Designing a nanobody against a streptococcal DUF960 protein

The target is a DUF960 domain-containing protein from Streptococcus: MAFTNTKGRYASFGVVTSLPPELIDVFWEILDNNLKDVFTLDTLLTFQLVNNQGQLSFKYYDKYSKTVIVSDYATKFDPFYPEIVQIIDNNGRETIILPYELDIDL

Our starting nanobody, numbered sequentially rather than by an antibody scheme, is: QLQLVESGGGLVQAGGSMRLSCAASRNIILYRLGWHRQAPGKQRELVAKIFFSSPNYADSVKGRFTISRDNTKNTVYLQMNSLKVEDTAVYYCAAREDGSLLKYWGQGTQVTVSS

Modelled complex:
């Protein structure tokens, strides 16, 4: 099970240049308060930043079901934010990253 | 195992249009999806790929081809406009679950562009 033995938390260059620190922290809060110990987590988590009536919401995609949880925030949606943000667990090194920063060919 | 089945290929005149479809056997929302092609005597090459709403294209097709997806139908599309004879190839649908080394291929569909 992933995200069970945290050694360190990091944000990629793409993330730190695209999101304010307050929103980066929100991903960790969602992971810790809403996902851990509730769902079976894989090593790669996928979040979509969505426009919910002008407000920013975070949509978590569960690998075992279709779509799971929306977290609403009193922060305006900004279309310049990345659409998709991911968190990857490399043996306790947990990194918030953008999809293009994963070096995986199709 | 994910299965991919291409359709929509055939014969078309240069300057014409054609749309390819790729039906997946299960939900594809977390997959990186794309199209490759292989012309006679050439290496297979990436044509277009898409993850969520973010497409990327080979320079040779940019502005002429459009990749899209319909998650409710588990289907990926390639709209090909302004076709050239050099677009003649077998087109393959490809998929990779994000975070996985496992890649899936369809059997291919022939596209032939006549002058």

Every structure and every verdict on binding here comes from computation, and none from experiment.

Round 1. We begin with F52->Y in the nanobody's CDR2, where the phenylalanine rests against the target's T46, Y61 and I84. The result is a large predicted loss. The variant has no reliable binding pose, so we can only suppose that the extra hydroxyl is hard to accommodate in this setting. The starting sequence remains our working design.

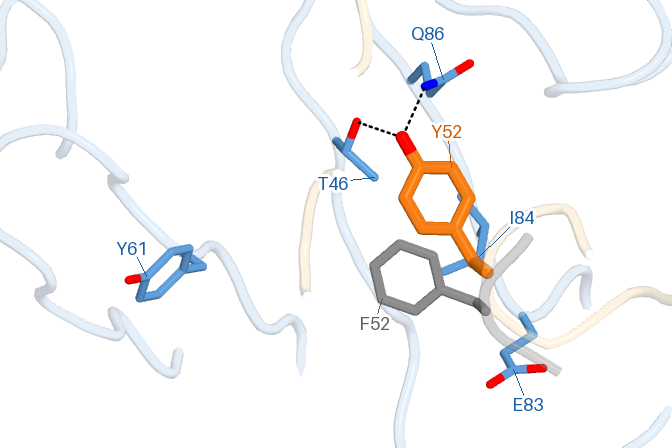
F52->Y is shown with the old side chain in gray, the new one in orange, and target residues T46, Y61, E83, I84 and Q86 in blue. In every panel, a dashed line is a polar contact in that particular model; only those that persist from model to model count as bonds in the text.

Round 2. Now consider R32->K + L33->Y + F52->L + D98->L. In CDR1, R32 hydrogen-bonds to the backbone of target P99, and L33 grazes target L106. F52 sits on the patch we just met, while D98 in CDR3 lies against target L44 and hydrogen-bonds to target Q86. Together these substitutions are predicted to be very harmful. No convincing complex forms; lost hydrogen bonds may contribute, but we cannot single out a cause.

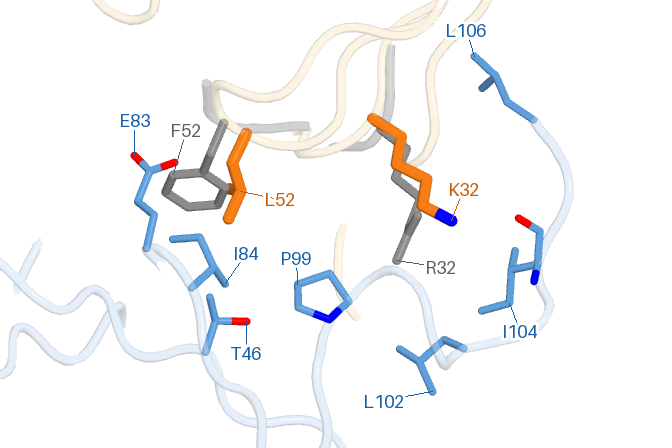
F52->L and R32->K are overlaid on the earlier pose, near target T46, I84, P99 and L106.

Round 3. Here we have K49->D + E97->D + D98->G + S100->T. The binder's K49 brushes target L106, E97 forms a salt bridge with target K63, D98 meets target L44 and Q86, and S100 has no regular partner. Again we get a large predicted loss, with no dependable pose. A shorter acid at 97 might fall short of K63, and an acid at 49 might repel the target's C-terminal carboxylate at L106, but neither idea is tested alone.

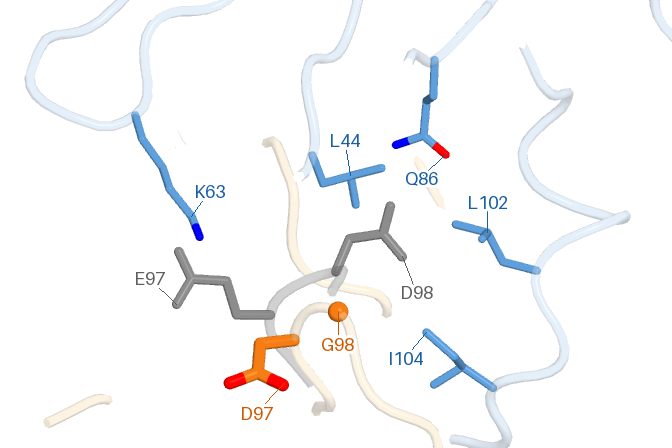
D98->G and E97->D are placed on the earlier pose beside target L44, K63 and Q86.

Round 4. Take I29->T + L30->D + G34->P + R96->A. The binder's I29 and L30 both lean on target Y61, with L30 also reaching target T46 and K63. G34 lightly touches target L106, and R96 lies along target I104 while hydrogen-bonding to the backbone of target D105. The set is predicted to be very harmful, and the nanobody cannot be placed with confidence. Reduced hydrophobic packing, the missing arginine and backbone strain from proline are all plausible reasons.

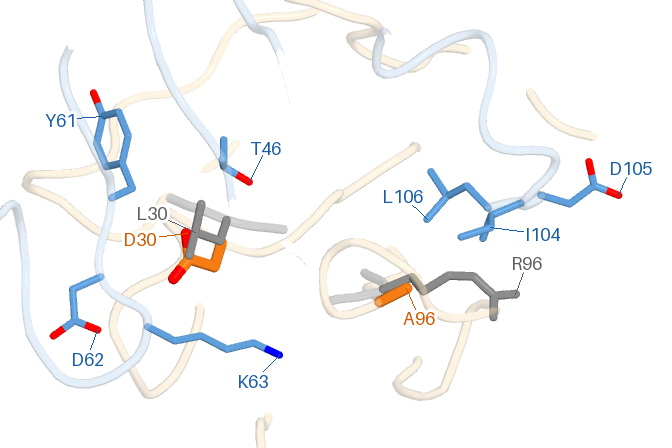
L30->D and R96->A appear on the earlier pose with target T46, Y61, K63, I104 and D105.

Round 5. Next is N27->E + D98->S. N27 in CDR1 has no consistent contact, and D98 still touches target L44 and Q86. This brings a predicted gain, and the pair enters the working design. E27 now rests on target K66, S98 keeps the Q86 hydrogen bond without the L44 packing, and binder R32 gains a salt bridge to target D103. Negative charge may be better placed near K66 than near the target's acidic tail, though the two substitutions share the credit.

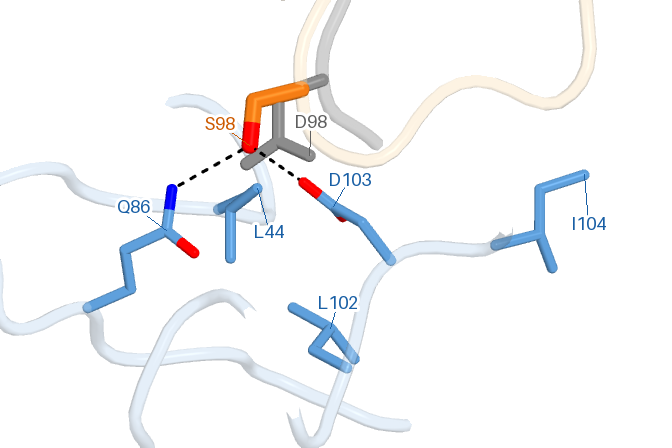
D98->S is shown among target L44, Q86, L102, D103 and I104.

Round 6. We turn to R32->M + L33->M + F52->K + S98->G. R32 engages target P99 and D103, L33 skims target L106, F52 covers target T46, Q48, Y61 and I84, and S98 bonds to target Q86. The predicted loss is large, and no trustworthy pose emerges. Methionine cannot make a salt bridge, glycine lacks a hydroxyl, and lysine brings charge to a partly hydrophobic patch; any of these could matter.

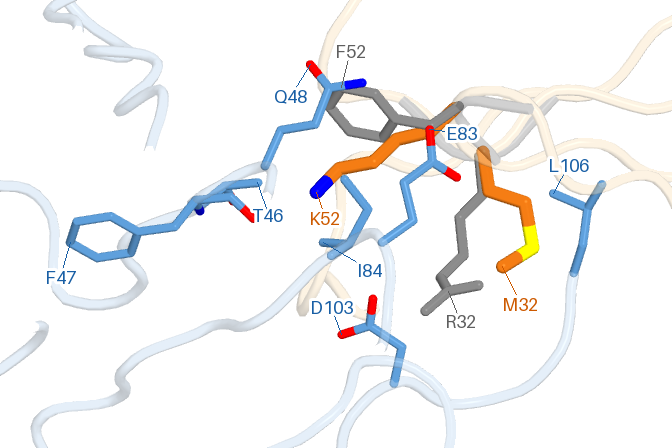
F52->K and R32->M are superimposed on the earlier pose near target T46, Q48, I84 and D103.

Round 7. What about S98->L alone? The binder's serine hydrogen-bonds to target Q86. Replacing it is predicted to be very harmful. We have no reliable complex to inspect, but leucine is bulkier and cannot make that side-chain bond, which suggests that this spot prefers something small and polar.

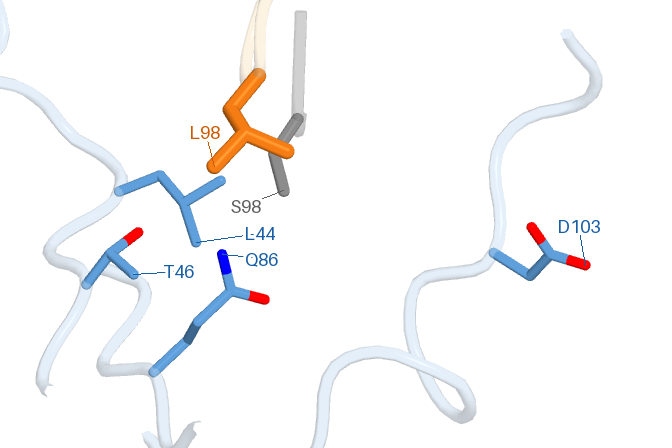
S98->L is drawn with target L44, T46, Q86 and D103.

Round 8. The substitution is R32->H. This arginine bonds to the backbone of target P99, and both packs and pairs its charge with target D103. The change is predicted to be helpful, so H32 joins the working design. In this model the histidine only grazes target L106, while binder R96 gains a hydrogen bond to the backbone of target I104. Perhaps a smaller residue lets the target's tail settle against CDR3, but the contacts do not fully explain the gain.

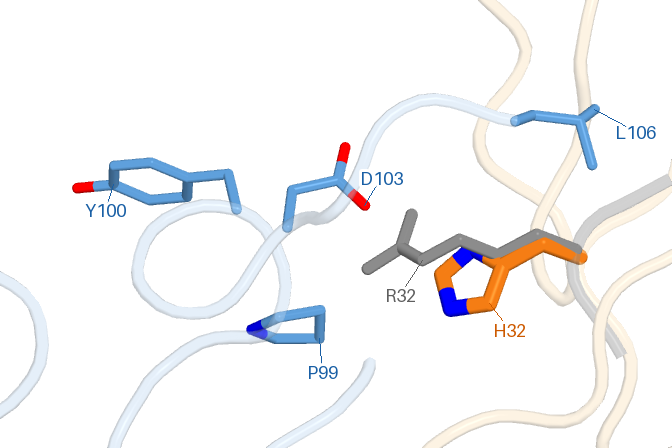
R32->H is shown beside target P99, Y100, D103 and L106.

Round 9. Now we try G34->Y + K103->R. The binder's G34 is just within reach of target L106, and its K103 lies against target D105 and L106. The outcome is a predicted loss. Y34 hydrogen-bonds to D105, and binder R103 and R96 both form salt bridges with it, but binder H36 and A94 lose their hold on L106. The tyrosine may crowd that terminal leucine out of its seat, at a cost the new polar contacts do not repay.

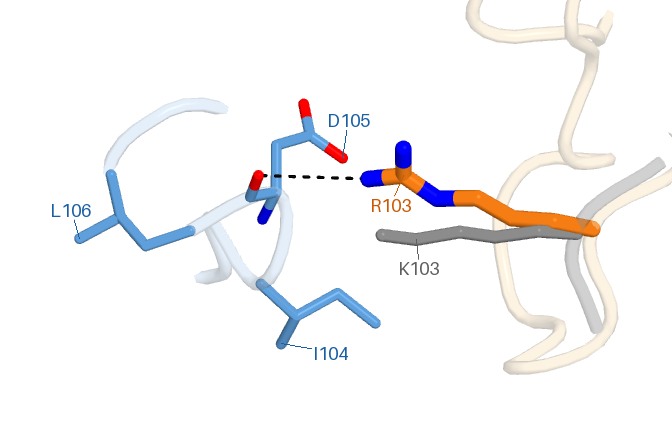
The binder's K103->R appears with target I104, D105 and L106.

Round 10. Consider S54->G in CDR2, where the serine makes only glancing contact with target E83. A large predicted loss follows, leaving the pose uncertain. So faint a contact hardly accounts for this; one possibility is that glycine loosens the loop that presents binder F52 and S53.

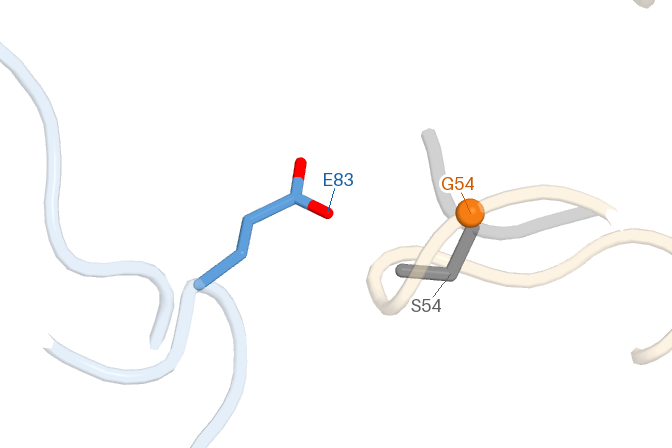
S54->G is laid over the earlier pose next to target E83.

Round 11. We return to F52->Y, with the phenylalanine now against target T46, Q48, Y61 and I84. This time there is a predicted gain, and the working design takes the tyrosine. Y52 keeps T46, Q48 and I84 but leaves Y61, which now hydrogen-bonds to binder E27. Binder F51 replaces L30 against target T46, and S54 gains a hydrogen bond to target E83. Since round 1 the nanobody has acquired E27, H32 and S98, and that background apparently lets the contacts rearrange around the tyrosine. The same substitution can have opposite outcomes in different sequences.

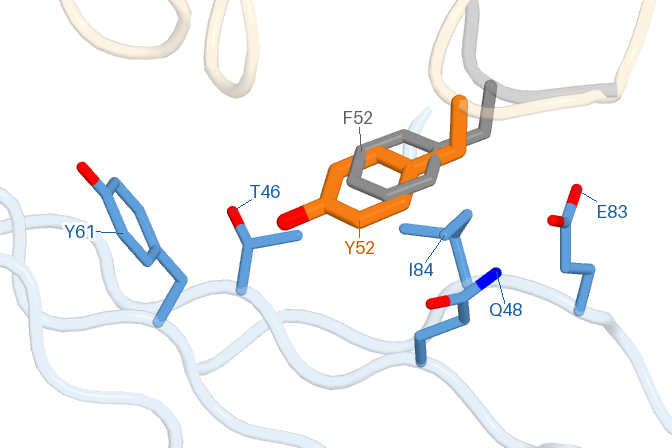
F52->Y is shown among target T46, Q48, Y61, E83 and I84.

Round 12. Next comes L33->K + S54->T + P55->T + L101->I. L33 brushes target L106, S54 bonds to target E83, P55 has no steady partner, and L101 rests on target I104. The combination is predicted to be helpful, and all four are carried forward. T54 bonds to E83 through both backbone and side chain, whereas K33 and I101 only skim their partners and T55 still has none. Better anchoring at E83 is the most visible explanation, although no variant isolates it.

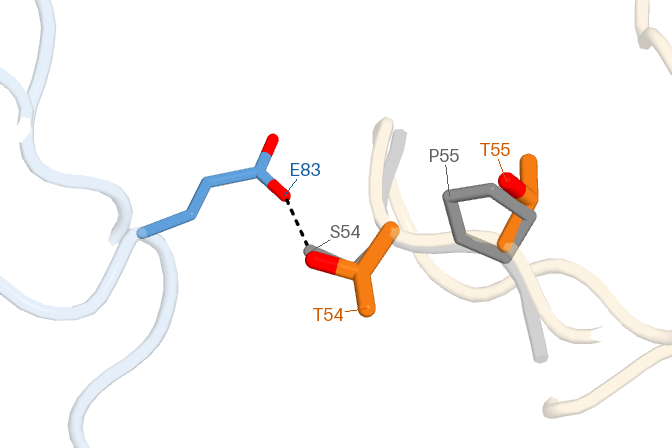
S54->T and P55->T are drawn with target E83.

Round 13. Take Y52->I, replacing the ring that lies across target T46, Q48 and I84. We see a large predicted loss. I52 touches target Y61 and I84 but misses T46 and Q48. Two hydrogen bonds also go: binder E27 to target Y61, and the binder's S53 backbone to target E83. A branched aliphatic side chain seems a poor stand-in for a broad, flat ring.

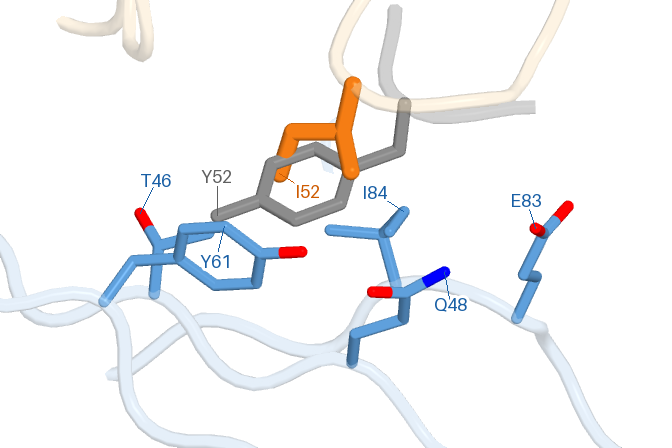
Y52->I appears beside target T46, Q48, Y61, E83 and I84.

Round 14. At the same position we try Y52->G, again starting from tyrosine on target T46, Q48 and I84. This is predicted to be very harmful, and no clear binding arrangement survives. Removing the side chain probably leaves the patch uncovered and makes CDR2 more flexible.

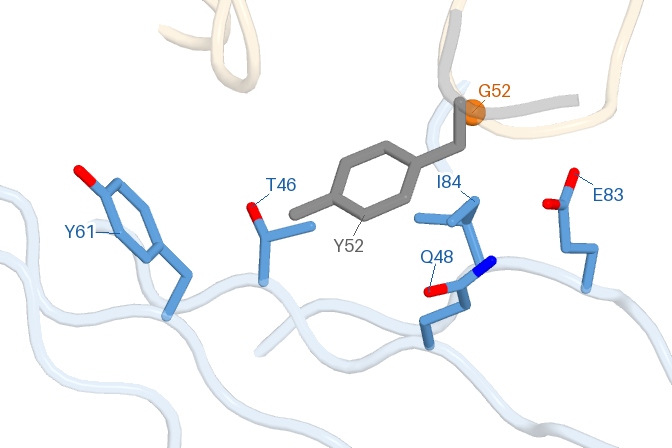
Y52->G is overlaid on the earlier pose with target T46, Q48, Y61, E83 and I84.

Round 15. Now E27->N + S98->D restores two starting residues. E27 currently hydrogen-bonds to target Y61 and forms a salt bridge with target K66, while S98 bonds to target Q86 and D103. The predicted loss is large, with no credible pose. Asparagine cannot supply the salt bridge, and aspartate may be repelled by D103, but this pair cannot separate those effects.

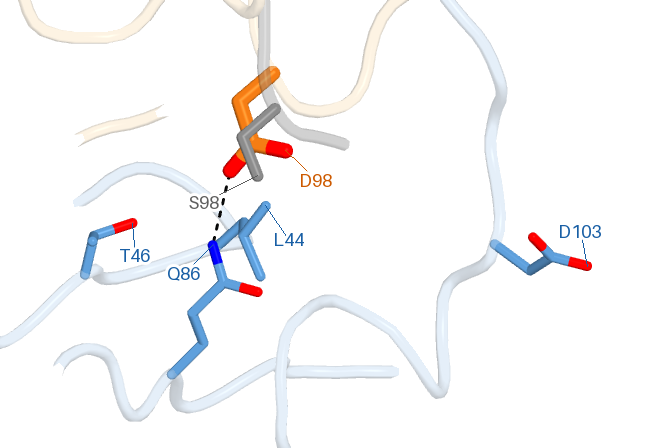
S98->D is shown with target L44, T46, Q86 and D103.

Round 16. Here S98->D comes alone, replacing the serine that bonds to target Q86 and D103. It too is predicted to be very harmful, so the serine stays. D98 hydrogen-bonds to target T46 and Q86 but not to D103, which fits repulsion between two acids. A pose does persist here, unlike in round 15, hinting that binder E27 helps hold the complex in place.

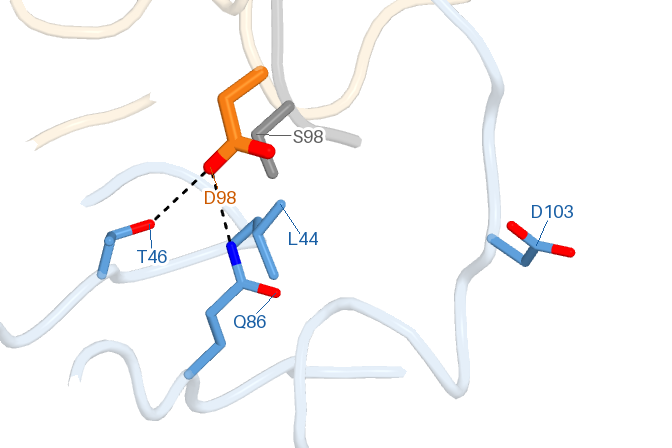
S98->D alone is drawn near target L44, T46, Q86 and D103.

The best design overall is the working design from round 12, a large predicted gain over the start, with a confidently modelled interface. It carries N27->E + R32->H + L33->K + F52->Y + S54->T + P55->T + D98->S + L101->I.

Its sequence is: QLQLVESGGGLVQAGGSMRLSCAASREIILYHKGWHRQAPGKQRELVAKIFYSTTNYADSVKGRFTISRDNTKNTVYLQMNSLKVEDTAVYYCAARESGSILKYWGQGTQVTVSS

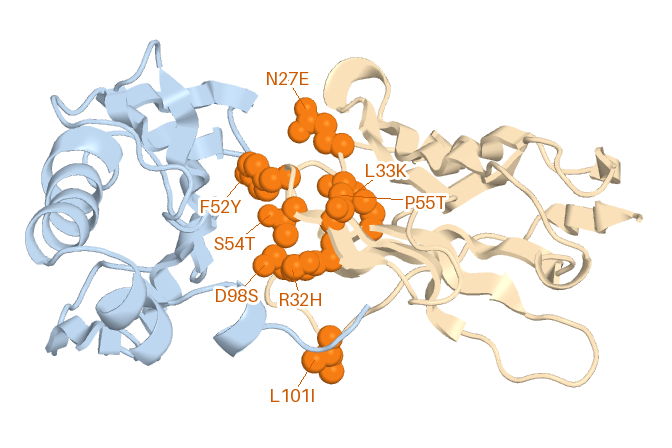
The whole final complex shows the target in pale blue and the binder in pale orange, with side chains that differ from the start as orange spheres.

So what does this target want? In CDR2, the predictions favor aromatic rings at 51 and 52 over target T46 and I84, with tyrosine preferred at 52 only in the later background. Beside them, small hydroxyl-bearing residues at 53 and 54 hydrogen-bond to target E83. In CDR1, the favored design has an acid at 27 facing target K66 and Y61, hydrophobic residues at 29 and 30 against Y61, and histidine at 32, which ends up bonded to target D103.

In CDR3, the predictions favor a small, neutral hydrogen-bonding residue at 98, between target Q86 and D103. Binder E97 pairs with target K63, and R96 holds target D103 and I104. The target's terminal L106 sits among binder H36, K49, A94 and K103, a site that appears best left uncrowded. The clearest things to avoid, by these predictions, are losing the ring at 52, putting glycine at 54, and placing leucine or aspartate at 98.